Interviewer: The target is archease from a Candidatus Woesearchaeota archaeon: MKKFEFLEHTADVFIVGKGKTLKEAFQNCAFGLNQYMVDLKNVEPKIQKNISAKGEDVKSLLVEFLTQFLILQDSEGLIFSDINVTRLDEKKFEIDAIAKGEKYNPKKHEAGAHIKAITYHEMEIKKSKNIYSIKFLVDI

The starting design is a 93-residue minibinder: MSKEAKEIRDKLMELLDELYELLDEIEKVPYDKEHEKEYKEFEKILDKLEKKSKELKKRVKGKKHPIYRIMDFILDFQLDDIKELKREIKKKR

Folding the sequences together gives this model.
């Protein structure tokens, strides 16, 4: 037994999004990201934002896409409970989505969790049969 | 992260990996009558994974910390994937 390893627990949180298409898997990654920050049951889809991102490959596209949610949370206080990816171009590495939510309100929403960044560390994008599975780590 | 949360996280990662490995095996095996024994074995493994995943979901259910919320979310995917695979195998048998 390595007692020293228990004392050096990382604060890393991993999130998984799955789908029958890469588009659906990206969408569910964004759902997971928002679900970590706030319990989405109490988040009403009142405010709509159009989200676009571009990357150099699939992994960087995911990071840019998910980072848009962090930017909107930081700049406008928004948390999104309804996310619909309308286009994902795997050759140009471009994504468009429509996200609906509301401003975080500590009297309505439970205490939220902060995410500093999306990381590339241990990011996995896998497909087997008809299931895409994406695992990524966030810096908190 | 608490010791309990880390234990649940580690078990969740193992279950996710086991399902992924099973998907790879299923993809390699033709879905026909000559491989019926393999597909029966796949169903047994899926039943075991489902039981373990449901047990883990009970350990996270109702807990307030965000880490449990996200693990509960991930376990929904795990259970949905298992359910869909079992349905697909039964449909083709």
């Amino acid at each position: 037994m390595k007692k020293f390893e228990f004392l050096e627990h990382t604060a890393d949180v991993f999130i998984v999004g799955k789908g029958k298409t890469l588009k659906e898997a990206f969408q569910n990654c964004a759902f997971g990201l928002n679900q970590y920050m706030v319990d989405l049951k109490n988040v009403e889809p009142k405010i709509q934002k159009n989200i676009s991102a571009k990357g150099e490959d699939v992994k960087s596209l995911l990071v840019e896409f998910l980072t848009q949610f962090l930017i909107l949370q930081d700049s406008e206080g928004l948390i999104f409970s309804d996310i619909n990816v309308t286009r994902l171009d795997e050759k140009k590495f471009e994504i468009d989505a429509i996200a609906k939510g509301e401003k975080y309100n500590p009297k309505k929403h439970e205490a939220g969790a902060h995410i500093k960044a999306i990381t590339y560390h241990e990011m996995e994008i896998k497909k087997s049969k008809n299931i895409y599975s994406i695992k990524f780590l966030v810096d908190i | 992260m608490s010791k309990e949360a880390k234990e649940i996280r580690d078990k969740l990662m193992e279950l996710l990996d086991e399902l992924y490995e099973l998907l790879d095996e299923i993809e390699k095996v033709p879905y026909d009558k000559e491989h019926e024994k393999e597909y029966k074995e796949f169903e047994k493994i899926l039943d075991k994974l489902e039981k373990k995943s449901k047990e883990l979901k009970k350990r996270v259910k109702g807990k307030k910390h965000p880490i449990y919320r996200i693990m509960d979310f991930i376990l929904d995917f795990q259970l949905d994937d298992i359910k869909e695979l079992k349905r697909e195998i039964k449909k083709k048998r």

Where do they meet?

Designer: The binder's third helix lies across the target's strand residues Val13 to Lys18 and its helical stretch from Asn28 to Tyr36. The first helix covers target Phe14 and reaches the strand and loop from Lys126 to Ile131. All structures and changes in binding here come from computation, not measurement.

Interviewer: The first round is I74S. What does that residue touch?

Designer: Binder Ile74 rests on target Phe14, Ile15 and Val16. With serine, the design is predicted to bind far worse, and no reliable bound arrangement emerges. A small polar side chain probably leaves this hydrophobic strand poorly covered.

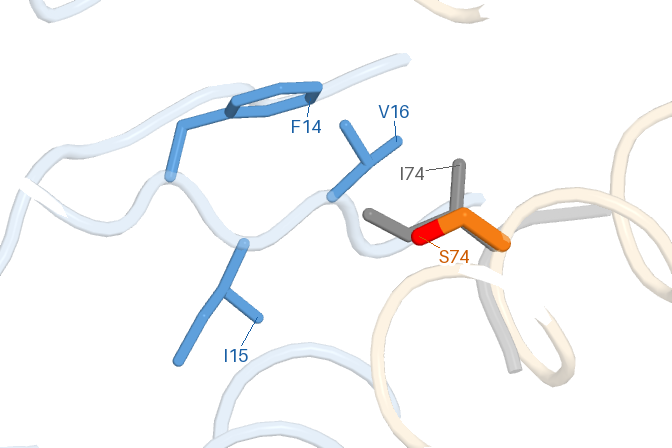
I74S overlaid on the earlier pose beside Phe14, Ile15 and Val16, with the old side chain gray, the new one orange and target residues blue. Here and below, any dashes link polar atoms that lie close in one sampled model; the discussion ignores those that don't recur across predictions.

Interviewer: What about R69K?

Designer: Binder Arg69 hydrogen-bonds to the backbone of target Gln35 and Tyr36 and lies against Val38 and Asp39. Predicted binding is far worse, with no dependable placement. Lysine keeps the charge, so what it likely lacks is arginine's broad guanidinium group, which can reach several backbone oxygens at once.

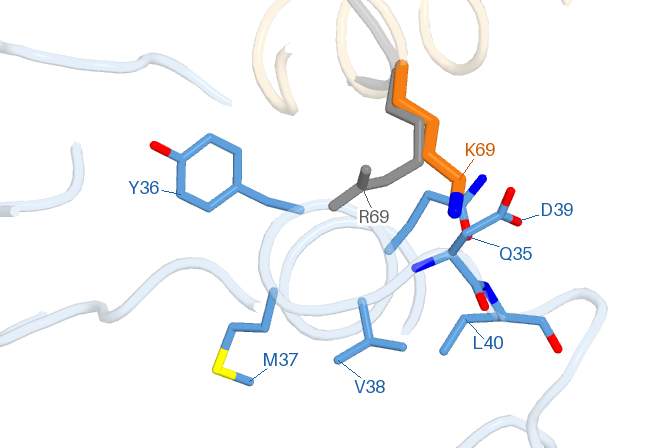
R69K overlaid on the earlier pose, with target Gln35 through Leu40.

Interviewer: And the pair D24E/F77L?

Designer: Binder Asp24 hydrogen-bonds to target Ser128, while Phe77 sits on target Gly17, Lys18 and Asn28. The pair is predicted to bind better and becomes the current lead. Glu24 only grazes Ser128, Leu77 keeps the ring's partners, and binder Phe73 and Glu84 pick up target Asn28 and Lys20, respectively. Leucine may let the helix settle more comfortably, though either substitution could be responsible.

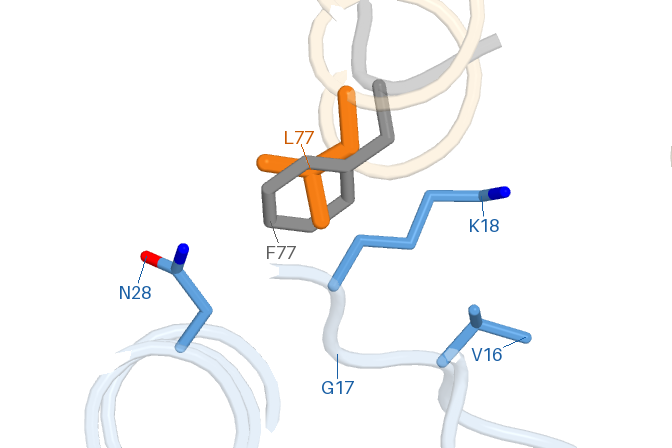
F77L with target Val16, Gly17, Lys18 and Asn28.

Interviewer: What does L23V do?

Designer: Binder Leu23 touches target Ser128 and Ile131, with a backbone hydrogen bond to the serine. Predicted binding is about the same, so the current lead stays. Valine contacts Ser128 and Lys129 instead, and binder Glu88 gains a salt bridge to that lysine. Leucine's full length seems dispensable.

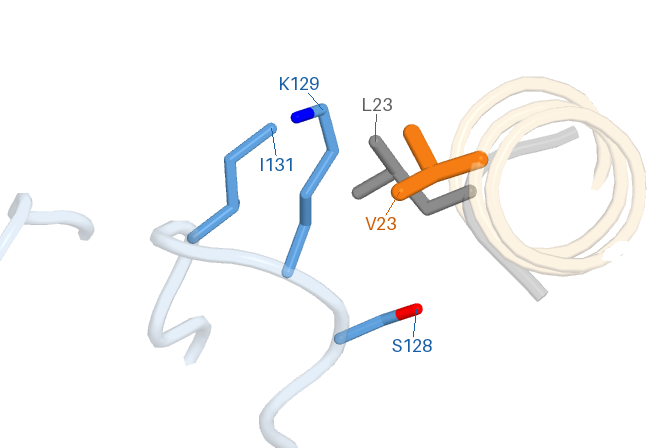
L23V with target Ser128, Lys129 and Ile131.

Interviewer: How about L23F/E27Y?

Designer: Alongside Leu23, binder Glu27 hydrogen-bonds to target Ser128 and the backbone of Lys129. This variant is predicted to bind far worse. Phe23 touches target Ser128, Asn130 and Ile131, while Tyr27 lies on Lys129 and hydrogen-bonds to Asn130. Binder Leu85 loses target Ile131. Two rings a helical turn apart may crowd the loop, but their effects aren't separated.

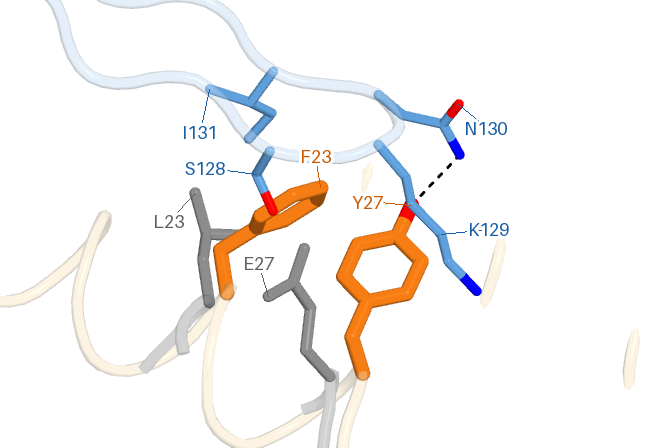
L23F/E27Y with target Ser128 through Ile131.

Interviewer: Next is E27P/F73L.

Designer: That removes Glu27's side-chain bonding to the loop and binder Phe73's ring from target Asn28, Phe31 and Gly32. The prediction is far worse binding, without a trustworthy complex. Proline can disrupt a helix, and leucine may cover the flat surface at Gly32 less well. Either could account for it.

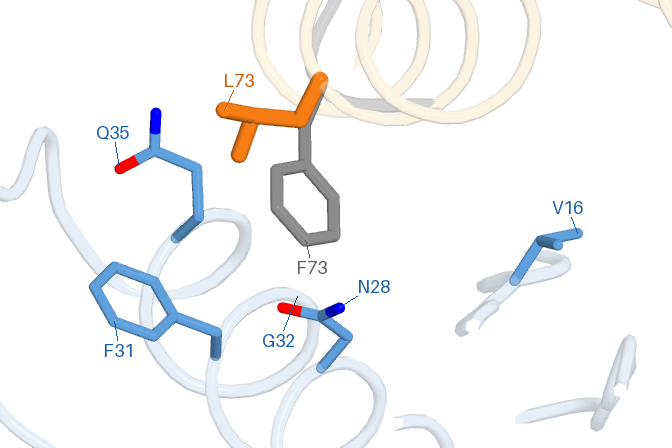
F73L overlaid on the earlier pose, with target Asn28, Phe31, Gly32 and Gln35.

Interviewer: What happens with I74Q/Q78N?

Designer: In the current lead, binder Ile74 contacts target Ile15 and Val16, and Gln78 just brushes target Lys18. Again the design is predicted to bind far worse. Gln74 still meets Val16 and hydrogen-bonds to the backbone of Phe14, while Asn78 remains peripheral. Taken with the serine result, this suggests position 74 needs a nonpolar side chain, though Asn78 may contribute.

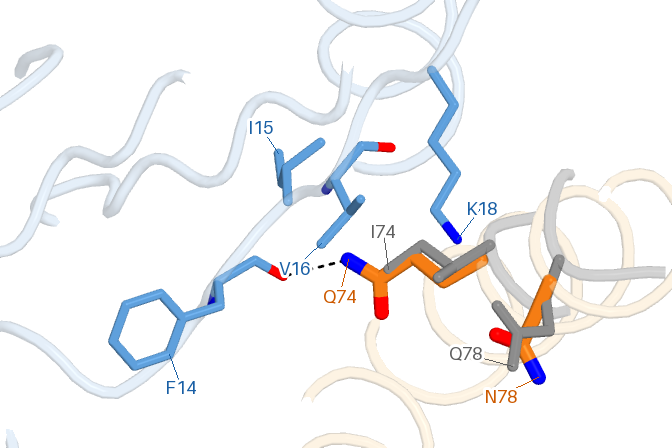
I74Q/Q78N with target Phe14, Ile15, Val16 and Lys18.

Interviewer: And I70L?

Designer: Binder Ile70 sits among target Ile15, Gly32 and Tyr36. With leucine the design is predicted to bind better, so it becomes the current lead. The partners are unchanged, and binder Ile74 even loses Ile15, so contacts don't explain the gain. Leucine branches farther from the backbone and favors helices more, which may improve the fit.

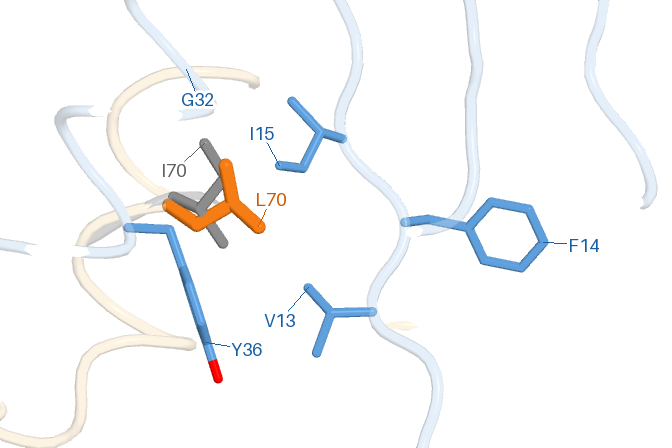
I70L with target Ile15, Gly32 and Tyr36.

Interviewer: What about I67W, a turn away?

Designer: Binder Ile67 leans on target Val13. Tryptophan is predicted to bind worse. It still touches only Val13, although binder Lys64 gains a salt bridge to target Glu110. The large ring finds no additional partner and may be awkward to accommodate.

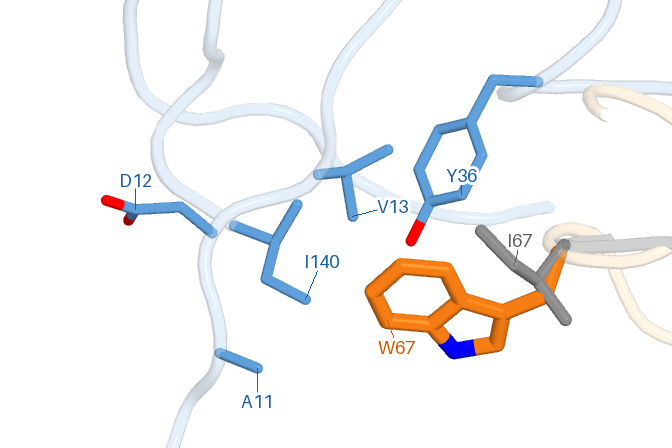
I67W with target Ala11, Asp12, Val13 and Tyr36.

Interviewer: How does I26R fare?

Designer: Binder Ile26 lies against target Lys129. Predicted binding hardly changes, and the current lead is kept. Arginine hydrogen-bonds to the side chain and backbone of target Ser128, but brings positive charge close to Lys129. Attraction and repulsion may roughly cancel.

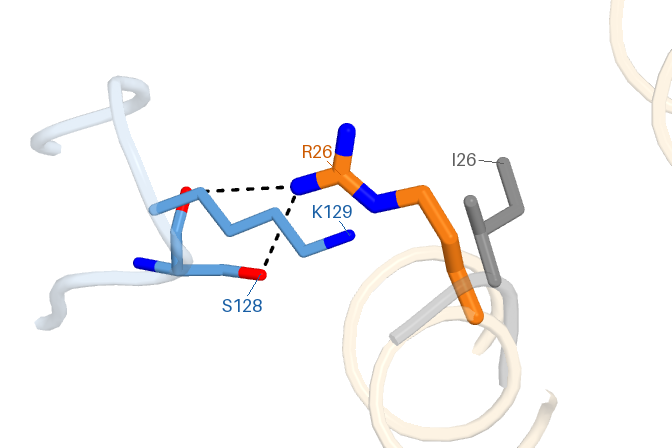
I26R with target Ser128 and Lys129.

Interviewer: Then there's L23A/E27F.

Designer: Binder Leu23 now contacts target Ser128, Lys129 and Ile131, and Glu27 still hydrogen-bonds to Ser128 and Lys129. This combination is predicted to bind better and takes over as the current lead. Ala23 makes only slight contact, while Phe27 spreads across all three target residues. Binder Tyr20 gains a hydrogen bond to the backbone of target Lys127, and binder Glu84 one to target Asn130. Alanine plausibly makes room for the ring, which would fit the poorer prediction with rings at both positions.

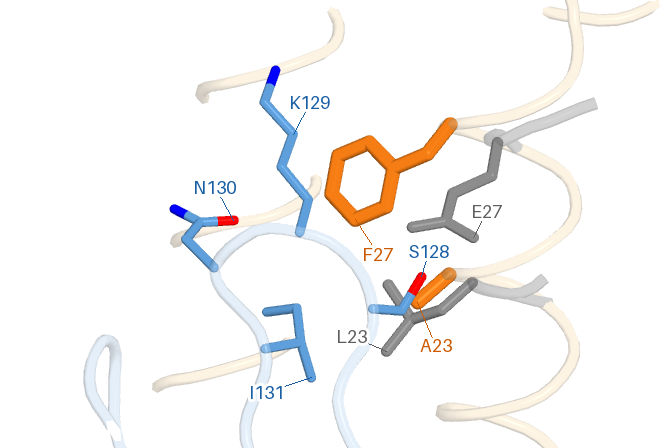
L23A/E27F with target Ser128 through Ile131.

Interviewer: What comes of P66V/I67W?

Designer: Binder Pro66 nestles against target Tyr36 and Ala113, next to Ile67 on target Val13. Far worse binding is predicted. Val66 touches Tyr36 and Gly112, Trp67 stays on Val13, and binder Arg69 loses its bond to Tyr36 and its contact with Val38. Tryptophan was already unfavorable in an earlier lead, and removing proline may further unsettle the start of this helix.

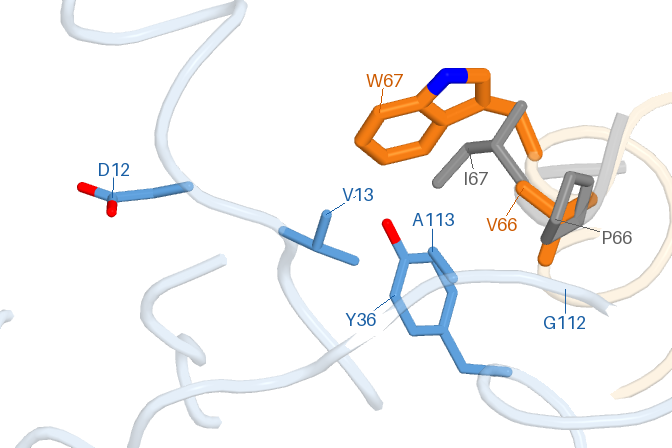
P66V/I67W with target Val13, Tyr36, Gly112 and Ala113.

Interviewer: And L70I/E88Q?

Designer: Binder Leu70 occupies the site at target Ile15, Gly32 and Tyr36, and Glu88 forms a salt bridge with target Lys129. The variant is predicted to bind worse. Ile70 keeps the same partners, while Gln88 trades the bridge for a hydrogen bond to target Asn130. That agrees with the earlier preference for leucine, so the cost of losing the charge is unclear.

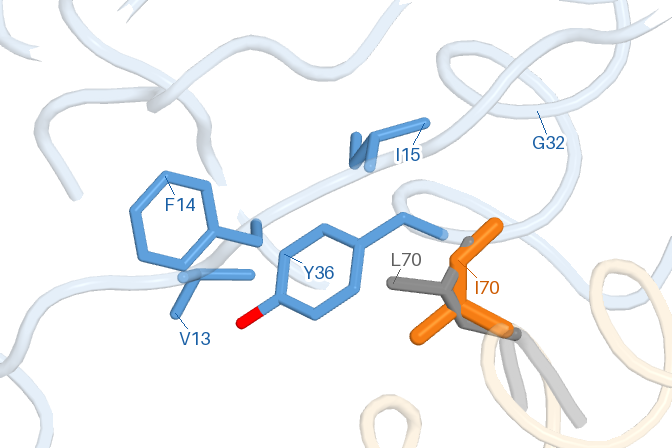
L70I with target Ile15, Gly32 and Tyr36.

Interviewer: What about L70M/F73V?

Designer: Binder Leu70 and Phe73 flank target Gly32, with the ring also on Asn28 and Phe31. Predicted binding becomes far worse, and the binder has no convincing position. Valine probably leaves a gap that flexible methionine cannot fill, though neither substitution is tested alone.

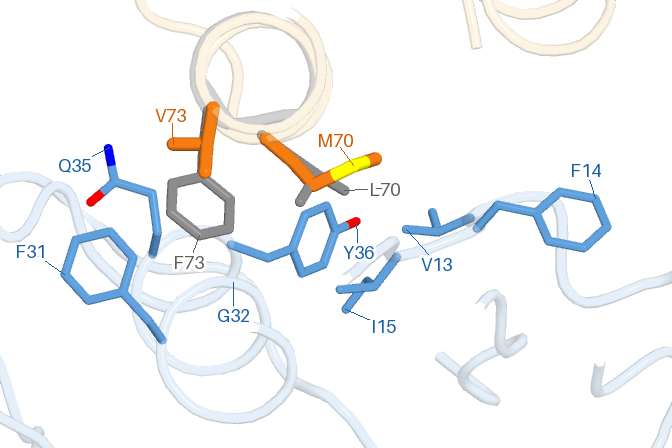
L70M/F73V with target Ile15, Phe31, Gly32 and Tyr36.

Interviewer: How does K6E/Y20H compare?

Designer: Binder Lys6 scarcely reaches target Glu8. Binder Tyr20 runs along target Lys126 to Ser128, hydrogen-bonding to the Lys127 backbone. The two designs are predicted to bind about equally, leaving the current lead in place. Glu6 has no steady partner and His20 touches only Lys126, suggesting that tyrosine's extra contacts aren't essential.

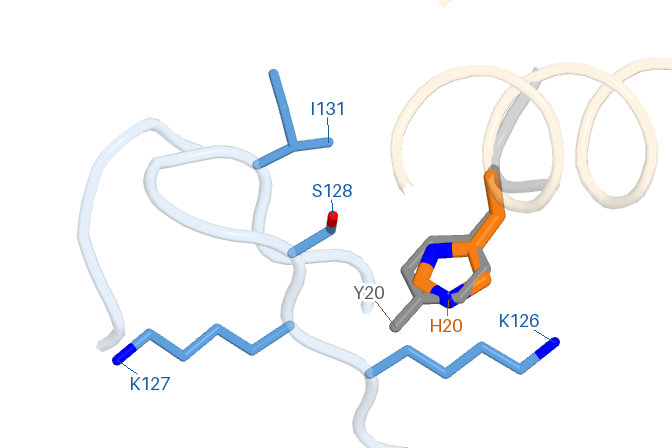
Y20H with target Lys126, Lys127 and Ser128.

Interviewer: And L16A/E84R?

Designer: Binder Leu16 lightly touches target Val16 and Lys18. Binder Glu84 forms a salt bridge with target Lys20, hydrogen-bonds to Asn130 and contacts Ile131. The pair is predicted to bind far worse. Ala16 only skims Lys18, while Arg84 lies against Lys20 and bonds to the Asn130 backbone. The bridge from binder Glu88 to Lys129 also disappears. Reversing a charge beside lysines is a likely cause, but alanine could also weaken the binder's core.

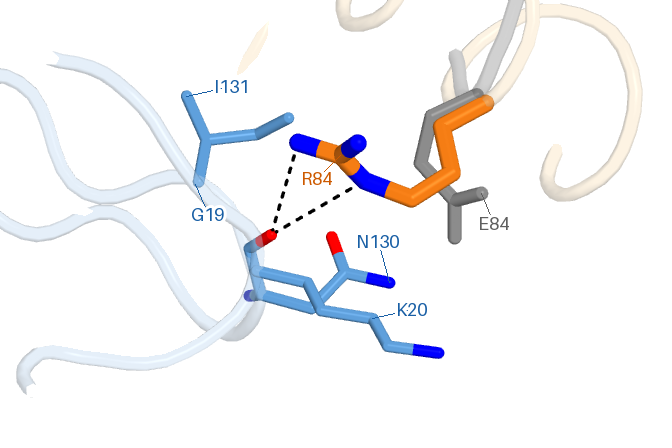
E84R with target Lys20, Asn130 and Ile131.

Interviewer: What does L77F/L85F give?

Designer: Binder Leu77 covers target Gly17, Lys18 and Asn28, and Leu85 meets target Ile131. The predicted result is far worse binding. Both rings keep those partners, but binder Phe27 loses Ile131 and binder Tyr20 loses Lys127. The added bulk may push the first helix away from the loop, though the blame can't be divided.

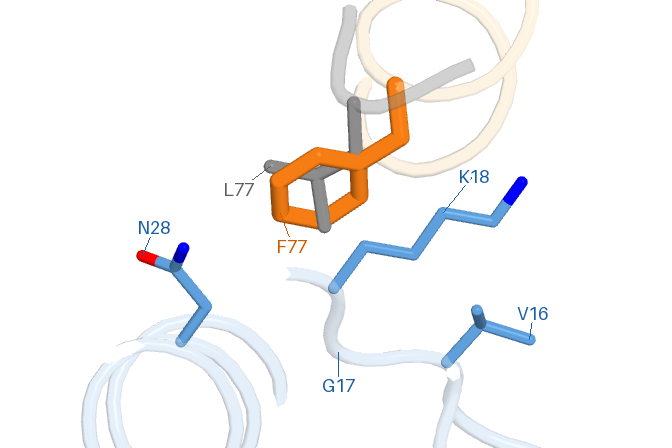
L77F with target Val16, Gly17, Lys18 and Asn28.

Interviewer: What about F27M on its own?

Designer: Binder Phe27 spans target Ser128, Lys129 and Ile131. With methionine, the design is predicted to bind worse. It keeps Ser128 and Lys129 but misses Ile131, and the hydrogen bonds from binder Tyr20 to Lys127 and Glu84 to Asn130 vanish. This supports a role for the ring itself, perhaps in holding the loop in place.

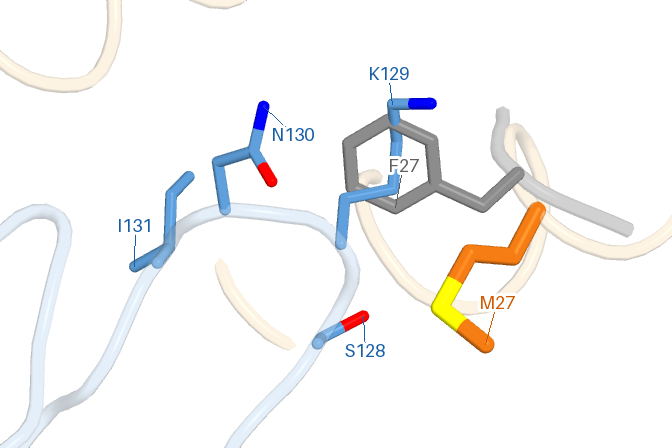
F27M with target Ser128 through Ile131.

Interviewer: And F27S/L85V?

Designer: Binder Phe27 and Leu85 both bear on target Ile131. Shrinking them is predicted to make binding worse. Ser27 hardly reaches target Lys129, and Val85 hardly reaches Ile131. Binder Glu24 gains hydrogen bonds to target Ser128, but these apparently don't compensate for the lost packing.

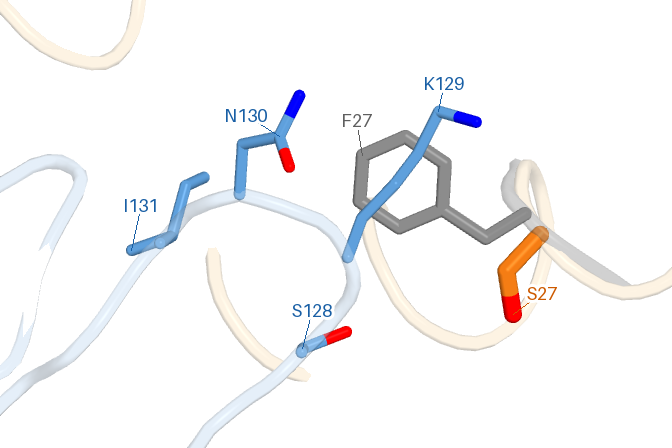
F27S with target Ser128 through Ile131.

Interviewer: Which design comes out best overall?

Designer: The one carrying L23A/D24E/E27F/I70L/F77L. It is predicted to bind far better than the start, with a confidently modelled interface.

Its sequence is: MSKEAKEIRDKLMELLDELYELAEEIFKVPYDKEHEKEYKEFEKILDKLEKKSKELKKRVKGKKHPIYRLMDFILDLQLDDIKELKREIKKKR

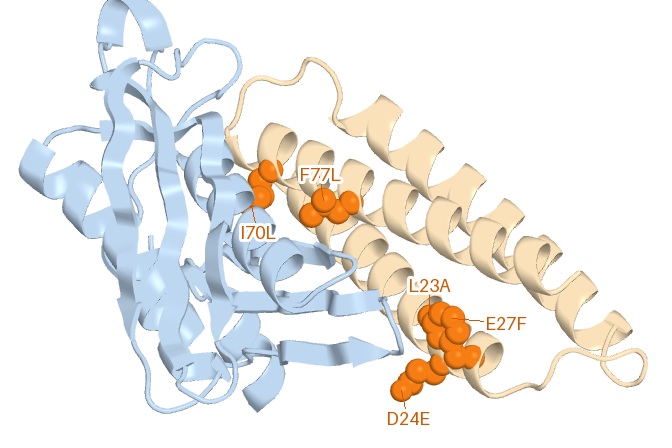
The final complex, with the target pale blue, the binder pale orange and side chains that differ from the start as orange spheres.

Interviewer: So what does this target want from a binder?

Designer: The predictions favor a closely fitted nonpolar face on the binder's third helix: Leu70 against target Ile15, Gly32 and Tyr36, and Ile74 on target Val16. Binder Phe73 over target Phe31 and Gly32 and Leu77 over target Gly17 complete it, though their evidence comes from paired substitutions. At one end, binder Arg69 should grip the target backbone at Gln35 and Tyr36, with Pro66 and Ile67 nearby. At the other, acidic binder residues 81, 84 and 88 face target Lys18, Lys20 and Lys129, although none is tested alone.

On the target's Ser128 to Ile131 stretch, the predictions favor phenylalanine at binder position 27, a small neighbor at 23 and leucine at 85. Binder positions 6, 20 and 26 appear more forgiving. They disfavor lysine at 69, polar residues at 74 and tryptophan at 67. Less certainly, they argue against positive charge at 84, smaller residues at 73, and paired rings at 23 and 27 or at 77 and 85.